An isoleucine at the end of a helix, cupped by hydrophobic side chains from the binder, was the landmark of this site. The target was an ArpU-family phage transcriptional regulator from Paenibacillus, and the binder a 122-residue nanobody. Nothing here was measured at the bench: the structures and binding effects are all computational predictions.

Target sequence: MLLEAHVEVKDGDRHRVKQLLKAYPSMKAVVDISVWDHRVDQNAEYAGKCKAIERALEALPYEGKEILTRCFFEQKKDKYIYEFVLKIPKSTYDVYKSRAIHTMSSILKAANLI

Starting nanobody: QVQLVETGGGLVQPGGSLRLSCTASGFTFEDYEFYWVRQAPGKGLEWLSGIEGDSDTTSYARSVKGRFTISRDNAKNTLYLQMNSLQPDDTAVYFCVKLDWITGRIGYSYYWGQGTQVTVSS

Structure prediction before any mutation:
């Protein structure tokens, strides 16, 4: 039995996941750049969030992971991704993206990150 | 070749203000996220602030939030840091940093300017 299988995902949860994914580049930069002992509490918070996001992304099917990383980490437009990266119809892309956000929401909510 | 050149540093008294500029060349400025990072004497690097290409999404370290404002002018290929209420512990070399993503993997490269010195002293 998967604990996250019983976590209800609401529209607010999906919004919070999108905001967290949009914030990942700057959180990752803080973790990569800043000196540990000077700002330990902020760096530890961001490191934890980055690790959780990365683990959750690894749990996605290939298409979901590609969509979310290209969309939020590389800031590519949806059309570029479905037309040139994945080469799938827009309708298929929309389904894959929605499923990916839903799965991320479930995982991250179970981890108390949203 | 990516070039980032910081200007606007100098000596300022406590409570004073400075505005730093970072002029960029060698790439399409509006496509990239930028950061300000500083290094105080004898200390490690401290990330201060970031801004996305759309100029609407900004972030700040807790140590500078409310005092510092990051902004960009994409038409001028220039990044700014407005620093207010400066204190002696803001004394540091300030760097402009370009974030560059690595296609196909989760990871970033960082390109640095030469830095500009800010000294806050009575």
């Amino acid at each position: 039995m998967l604990l996250e299988a019983h976590v209800e995902v609401k529209d607010g949860d999906r919004h919070r996941v999108k905001q967290l994914l949009k914030a990942y580049p700057s959180m990752k930069a803080v973790v990569d750049i800043s000196v540990w002992d000077h700002r330990v509490d902020q760096n530890a918070e961001y490191a934890g969030k980055c690790k959780a996001i990365e683990r959750a992304l690894e749990a996605l099917p290939y298409e979901g992971k590609e969509i979310l990383t290209r969309c939020f980490f590389e800031q590519k437009k949806d059309k570029y991704i479905y037309e040139f990266v994945l080469k799938i119809p827009k309708s298929t892309y929309d389904v894959y993206k929605s499923r990916a956000i839903h799965t991320m929401s479930s995982i991250l909510k179970a981890a108390n990150l949203i | 070749q990516v070039q980032l050149v910081e200007t606007g540093g100098g000596l300022v008294q406590p409570g004073g203000s400075l505005r730093l500029s970072c002029t960029a060349s060698g790439f399409t400025f509006e496509d990239y996220e930028f950061y300000w990072v500083r290094q105080a004497p004898g200390k490690g690097l401290e990330w201060l602030s970031g801004i996305e290409g759309d100029s609407d999404t900004t972030s700040y370290a807790r140590s500078v939030k409310g005092r510092f404002t990051i902004s960009r002018d994409n038409a001028k290929n220039t990044l700014y840091l407005q620093m207010n209420s400066l204190q002696p512990d803001d004394t540091a070399v300030y760097f402009c940093v370009k974030l560059d993503w690595i296609t196909g993997r989760i990871g970033y490269s960082y390109y640095w300017g030469q830095g500009t010195q800010v000294t806050v002293s009575s």

Numbering runs sequentially along each chain, with no antibody scheme, and every mutation is in the binder. That isoleucine, target I33, lay against V37, L45 and W112 of the nanobody framework and Y110 of CDR3. Beside it, binder L45 and W47 hydrogen-bonded to target V35 and S34, respectively. CDR1 touched target P25, A29 and Q75, while CDR3 spread from target Y24, K28 and D32 across to T69 and E74. Each mutant was built on the best design so far, the incumbent, and judged against it.

Think of the first mutant, Y35W + L99I + I106F, as a large downgrade to predicted binding. In CDR1, Y35 had hydrogen-bonded to the backbone of target P25 and rested on A29. In CDR3, L99 had grazed target P25, and I106 had leaned on target Y24 and T69. The mutant could not be placed reliably, so there were no new contacts to inspect and no single mutation to blame.

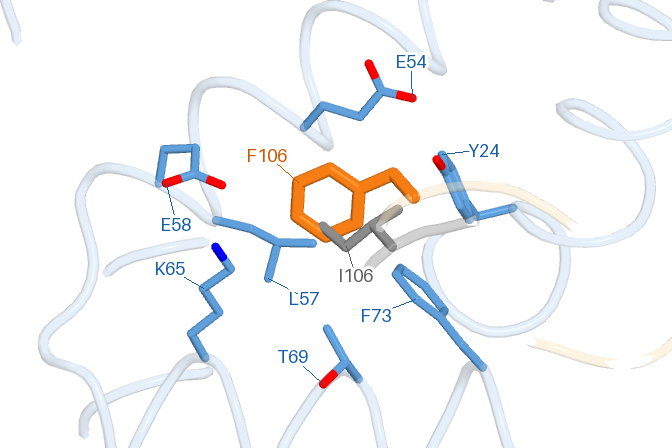
The I106F mutation, with the old side chain gray, the new one orange, and target residues including Y24, T69 and F73 blue. The close-ups each come from a single predicted structure, whose polar contacts are dashed; only those that persist from model to model count as bonds in the text.

For the L99I + I106L mutant, predicted affinity declined steeply. Both swaps merely rearranged the branching of a hydrophobic side chain, one near target P25 and the other against target Y24 and T69, yet no dependable pose remained. L99I was shared with the previous mutant, which made it a suspect without proving anything.

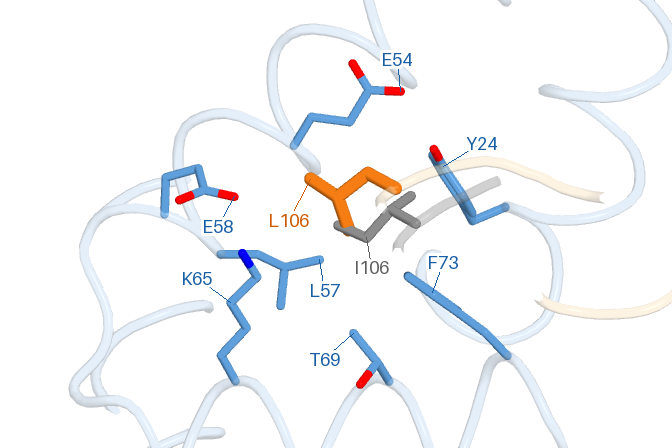
I106L among target Y24, L57, T69 and F73.

The story with I106E + Y110R was that it bound far worse in the model. Y110 had covered target A29, D32 and I33 while hydrogen-bonding to D32. Arginine could in principle pair with that aspartate, but no credible complex emerged. Putting charges into largely nonpolar contacts plausibly cost more than such a pairing could repay.

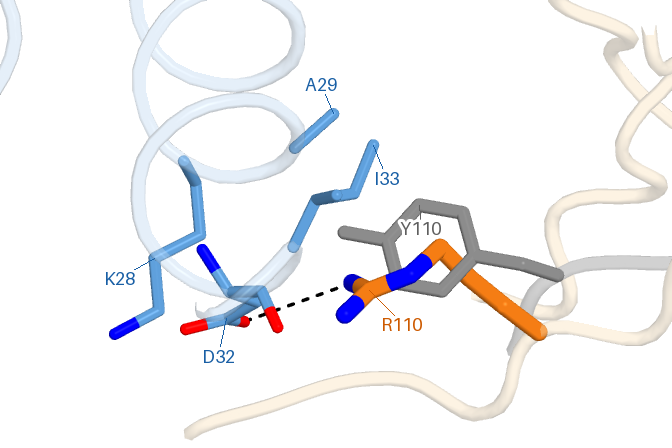
Y110R beside target K28, A29, D32 and I33.

Incorporating I106Y boosted predicted affinity greatly. Where isoleucine had sat on target Y24 and T69, tyrosine reached target E54, L57, E58 and F73 and hydrogen-bonded to E58. Binder Y108 exchanged target Y24 for F73, and binder Y35 gained a hydrogen bond to the backbone of target S26. The patch seemed well suited to tyrosine, offering hydrophobic surface for the ring and a carboxylate for the hydroxyl. This mutant became the incumbent.

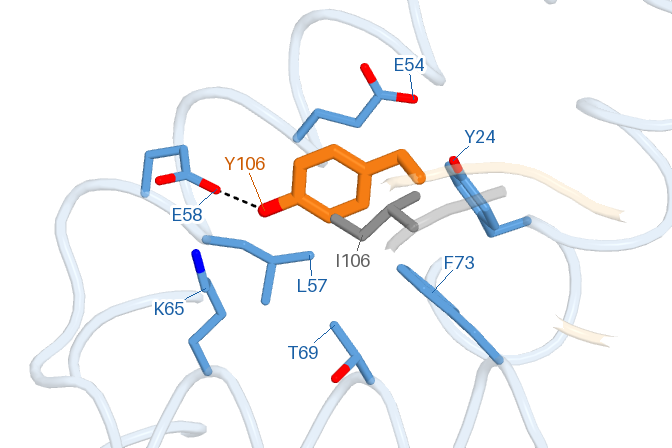
I106Y with target Y24, E54, L57, E58, T69 and F73.

W101I amounted to a severe downgrade in computed binding. This CDR3 tryptophan had lain against target F73 and E74, and with isoleucine there the nanobody found no convincing placement. A short, branched side chain probably could not replace the broad face of the indole.

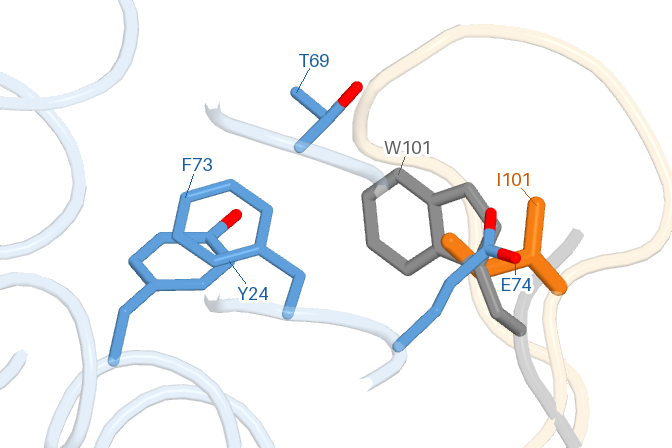
W101I near target Y24, T69, F73 and E74.

For E33A + W101V + Y110L, modelled affinity fell sharply. The mutations removed the CDR1 carboxylate that hydrogen-bonded to target Q75, the indole on target F73 and E74, and the phenol over target A29, D32 and I33. The resulting pose was too uncertain to show which loss mattered most.

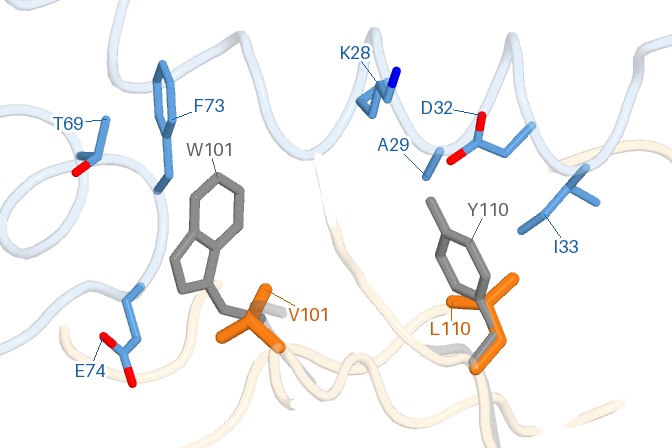
W101V and Y110L, with the mutant laid onto the earlier design's pose, beside target D32, I33, F73 and E74.

As for G53L + Y110F, it was predicted to bind much more weakly. G53, in CDR2, had only brushed target Q75, and leucine added bulk there. Phenylalanine kept the ring at binder position 110 but lacked the hydroxyl for bonding to target D32. Either change could have hurt, and there was no trustworthy structure to consult.

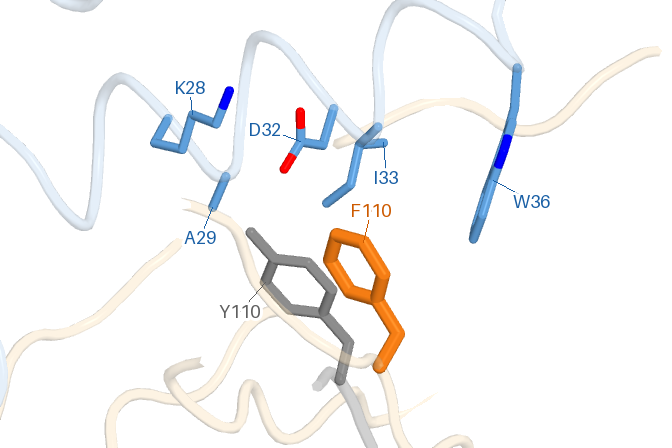
Y110F alongside target A29, D32, I33 and W36.

Incorporating Y108K + Y110K reduced expected affinity drastically. Y108 had contacted target P25, K28 and F73 and hydrogen-bonded to the F73 backbone, while Y110 covered the helix around target D32. No settled pose survived. Flexible lysines were presumably poor substitutes for flat rings, and the one at 108 may also have been repelled by target K28.

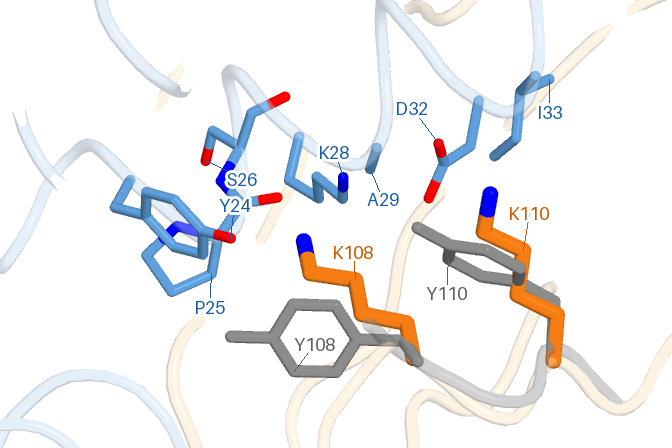
Y108K and Y110K, with the mutant laid onto the earlier design's pose, near target P25, K28, D32 and I33.

Think of W101V + Y110L as a major downgrade to modelled binding. Valine touched target P25 instead of F73 and E74, and leucine kept only target I33, giving up A29 and D32. The whole nanobody shifted: its Y35 and W47 moved onto target I33, its Y35 lost the bond to the target P25 backbone, and its E33 switched from target Q75 to S26. Together, the original rings had apparently held the binder in register.

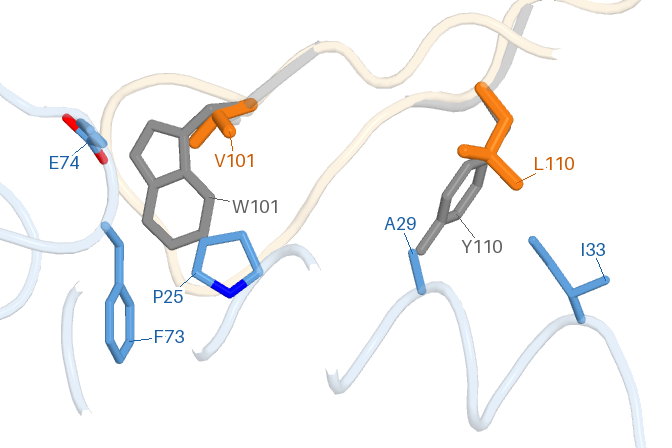
W101V and Y110L, with the old binder laid onto the new pose, among target P25, A29, I33, F73 and E74.

For the E33A + D54L mutant, predicted affinity improved. Alanine gave up the hydrogen bond to target Q75, but in CDR2, where aspartate had scarcely reached target K77, leucine lay along Q75, K76 and K77. Target S26 gained contact with binder Y35 and lost a hydrogen bond to binder S59. Leucine may have exploited the aliphatic stretches of those long polar side chains, although the two mutations were not tested apart. Both joined I106Y in the new incumbent.

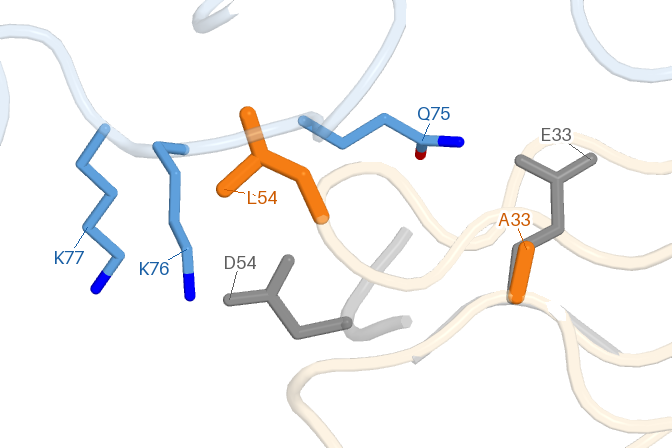
D54L and E33A, with the old binder laid onto the new pose, beside target Q75, K76 and K77.

The verdict on Y108H was that it bound far worse in the prediction. Histidine kept target K28 but lost P25, F73 and the hydrogen bond to the F73 backbone. Binder L45 also came off target I33, and new hydrogen bonds from binder E52 and S55 did not compensate. The smaller ring seemed unable to bridge the two target helices as tyrosine had.

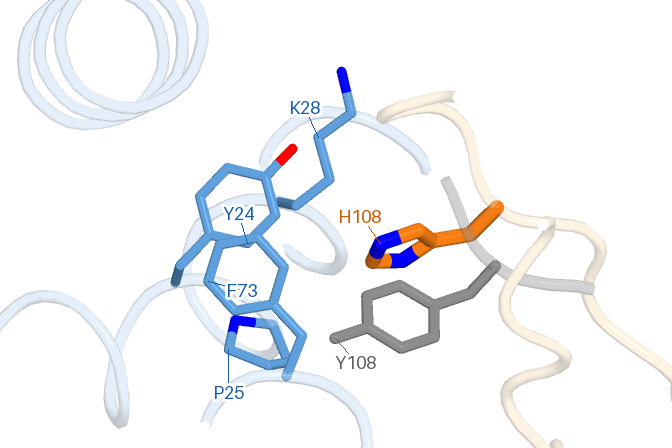
Y108H with target Y24, P25, K28 and F73.

Incorporating W101I, this time into the incumbent carrying E33A + D54L, cut computed affinity heavily. Isoleucine still met target E74 but no longer F73, while binder Y35 lost target S26 and binder L45 lost target I33. Despite some new contacts elsewhere, removing the indole appeared to unsettle even distant parts of the interface.

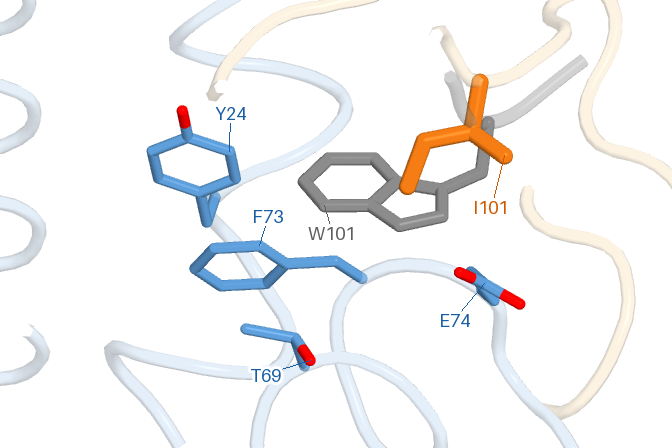
W101I and the surrounding target residues Y24, T69, F73 and E74.

L54D + W101M came out as a large downgrade to predicted binding. The restored aspartate traded leucine's packing along target Q75 to K77 for a backbone hydrogen bond with Q75. Methionine retained both target F73 and E74, although binder Y108 slipped off F73. Touching the same residues may not have equalled covering them with a rigid ring, but the reversion at 54 could also have contributed.

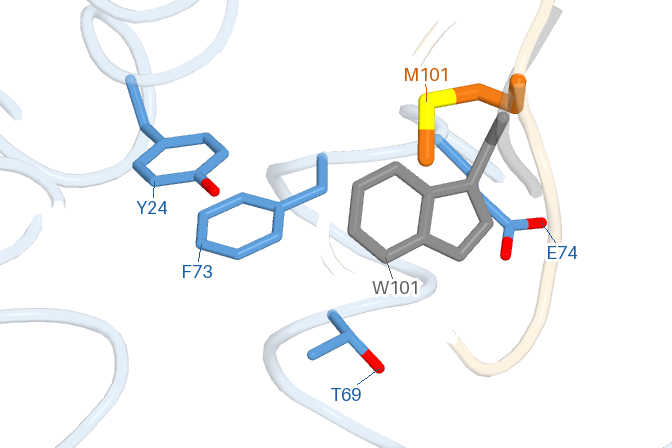
W101M next to target Y24, T69, F73 and E74.

For Y108I + Y110F, expected affinity dropped a long way. Both positions stayed hydrophobic, but neither retained a hydroxyl to bond with the target's F73 backbone or D32, and position 108 lost its ring as well. The complex could not be modelled with confidence, suggesting that hydrophobicity alone was not enough for this pair.

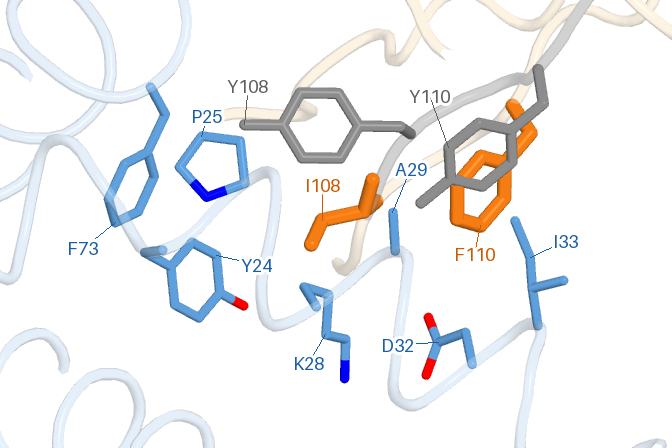
Y108I and Y110F by target P25, K28, D32, I33 and F73.

With Y106N, the upshot was weaker predicted binding. Asparagine only skimmed target K65, abandoning the tyrosine's contacts with target E54, L57 and E58, hydrogen bond included. Binder W101 picked up target T69, which did not make up the difference. An amide can donate a hydrogen bond too, but this one was probably too short to deliver it.

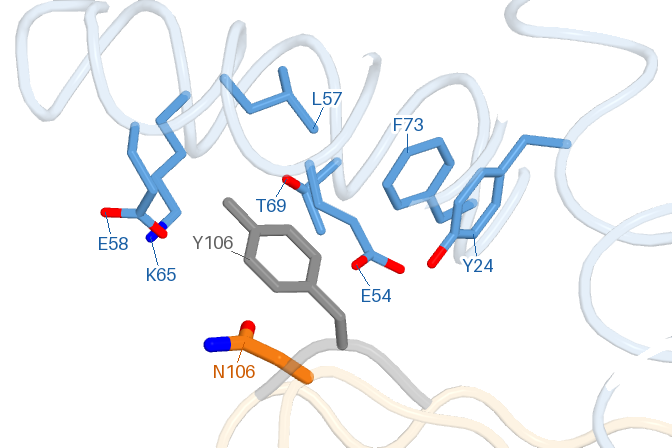
Y106N amid target E54, L57, E58 and K65.

Incorporating Y35H + Y110R lowered modelled affinity severely. Histidine stayed on target A29 but lost the hydrogen bonds to the backbone of target P25 and S26. Arginine made only glancing contact with target D32 and I33 and formed no salt bridge. Both mutations thinned the contacts along the same helix, so they may have shared the cost.

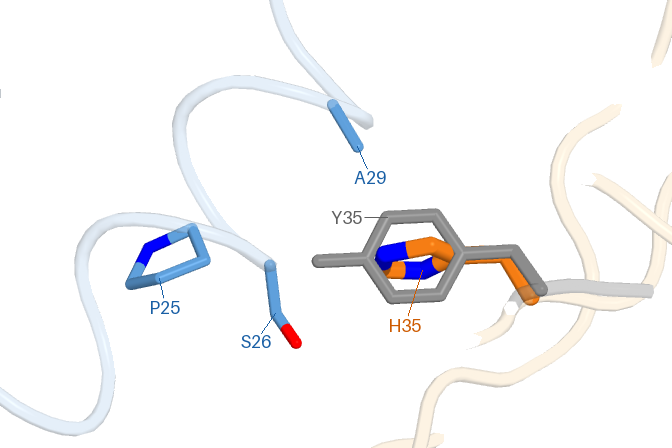
Y35H against target P25, S26 and A29.

Think of W101L as a steep downgrade to computed binding. Leucine hardly reached target E74 and K76 and left F73 altogether. Added hydrogen bonds from binder E52 and S59 to target S26 did not rescue it. As with isoleucine, the likeliest reading was that this surface needed a large, flat partner.

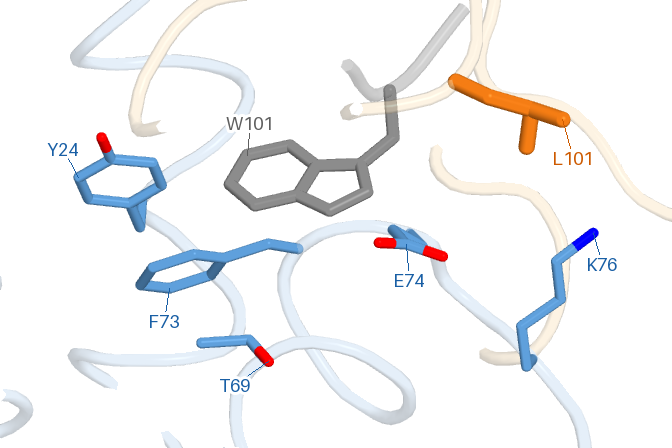
W101L near target T69, F73, E74 and K76.

For the E52R mutant, predicted affinity declined dramatically. This CDR2 glutamate had made only marginal contact with target K22 and Q75, yet arginine left no reliable pose. The contacts did not explain so large an effect, though added bulk or a positive charge near target K22 might have.

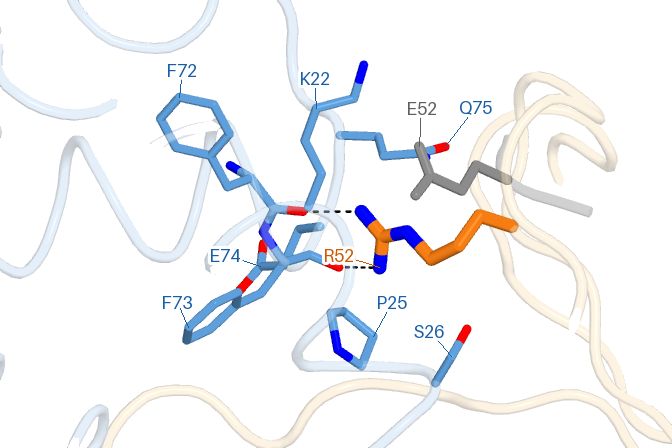
E52R with target K22, P25, S26 and Q75.

The story with G53V + L99P + T103P was that it bound better in the model. V53 kept the backbone hydrogen bond that glycine had by then formed with target Q75 and added packing against that residue, which binder L54 relinquished. In CDR3, P103 settled on target R70, which threonine had only grazed, while P99 made no lasting target contact. Binder W47 gained target A29, and binder Y35 lost target S26. The prolines may have stiffened CDR3 in a useful shape, but no mutation could be credited individually. All three were carried forward.

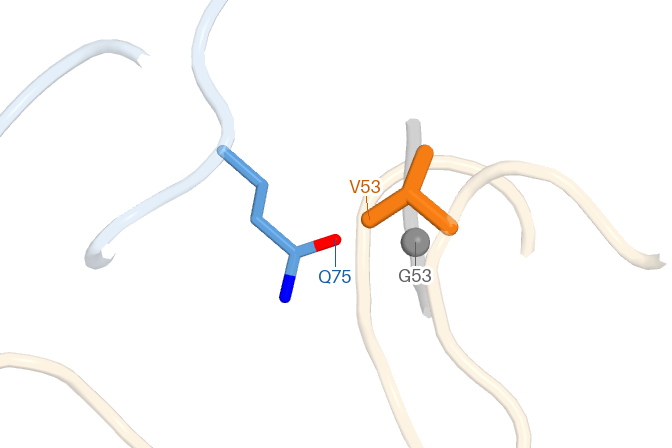
G53V beside target Q75.

That mutant was the best design overall. It differed from the start by E33A + G53V + D54L + L99P + T103P + I106Y and was predicted to bind far better, with a confidently modelled interface.

Final nanobody: QVQLVETGGGLVQPGGSLRLSCTASGFTFEDYAFYWVRQAPGKGLEWLSGIEVLSDTTSYARSVKGRFTISRDNAKNTLYLQMNSLQPDDTAVYFCVKPDWIPGRYGYSYYWGQGTQVTVSS

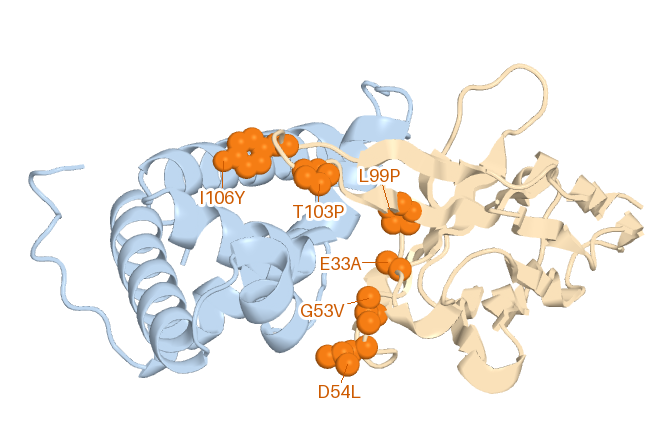
The whole final complex, with the target pale blue, the binder pale orange, and side chains that differ from the start as orange spheres.

What the predictions favored against this target was a set of large aromatic side chains in CDR3. Binder position 106 did best with tyrosine, lying on target E54, L57 and E58 and bonding to E58, the only gain traced to a single mutation. Position 101 wanted tryptophan against target F73 and E74, and position 108 a tyrosine spanning from target P25 and K28 to the F73 backbone. Tyrosine also looked preferable at binder 110, over target D32 and I33, and at binder 35, by target P25 and A29, though neither was ever mutated alone. The framework's V37, L45, W47 and W112 covered the helix end around target I33 in both the starting and final designs, and were never varied.

Around that core, the predictions favored nonpolar residues, though only as groups: alanine at 33 with leucine at 54, then valine at 53 against target Q75 with prolines at 99 and 103. They disfavored shrinking the aromatic residues, replacing them with aliphatic or charged ones, and putting arginine at 52. Even beside the target's acidic D32, designs offering lysine or arginine fared worse in the models than those keeping a ring with a hydroxyl at its tip.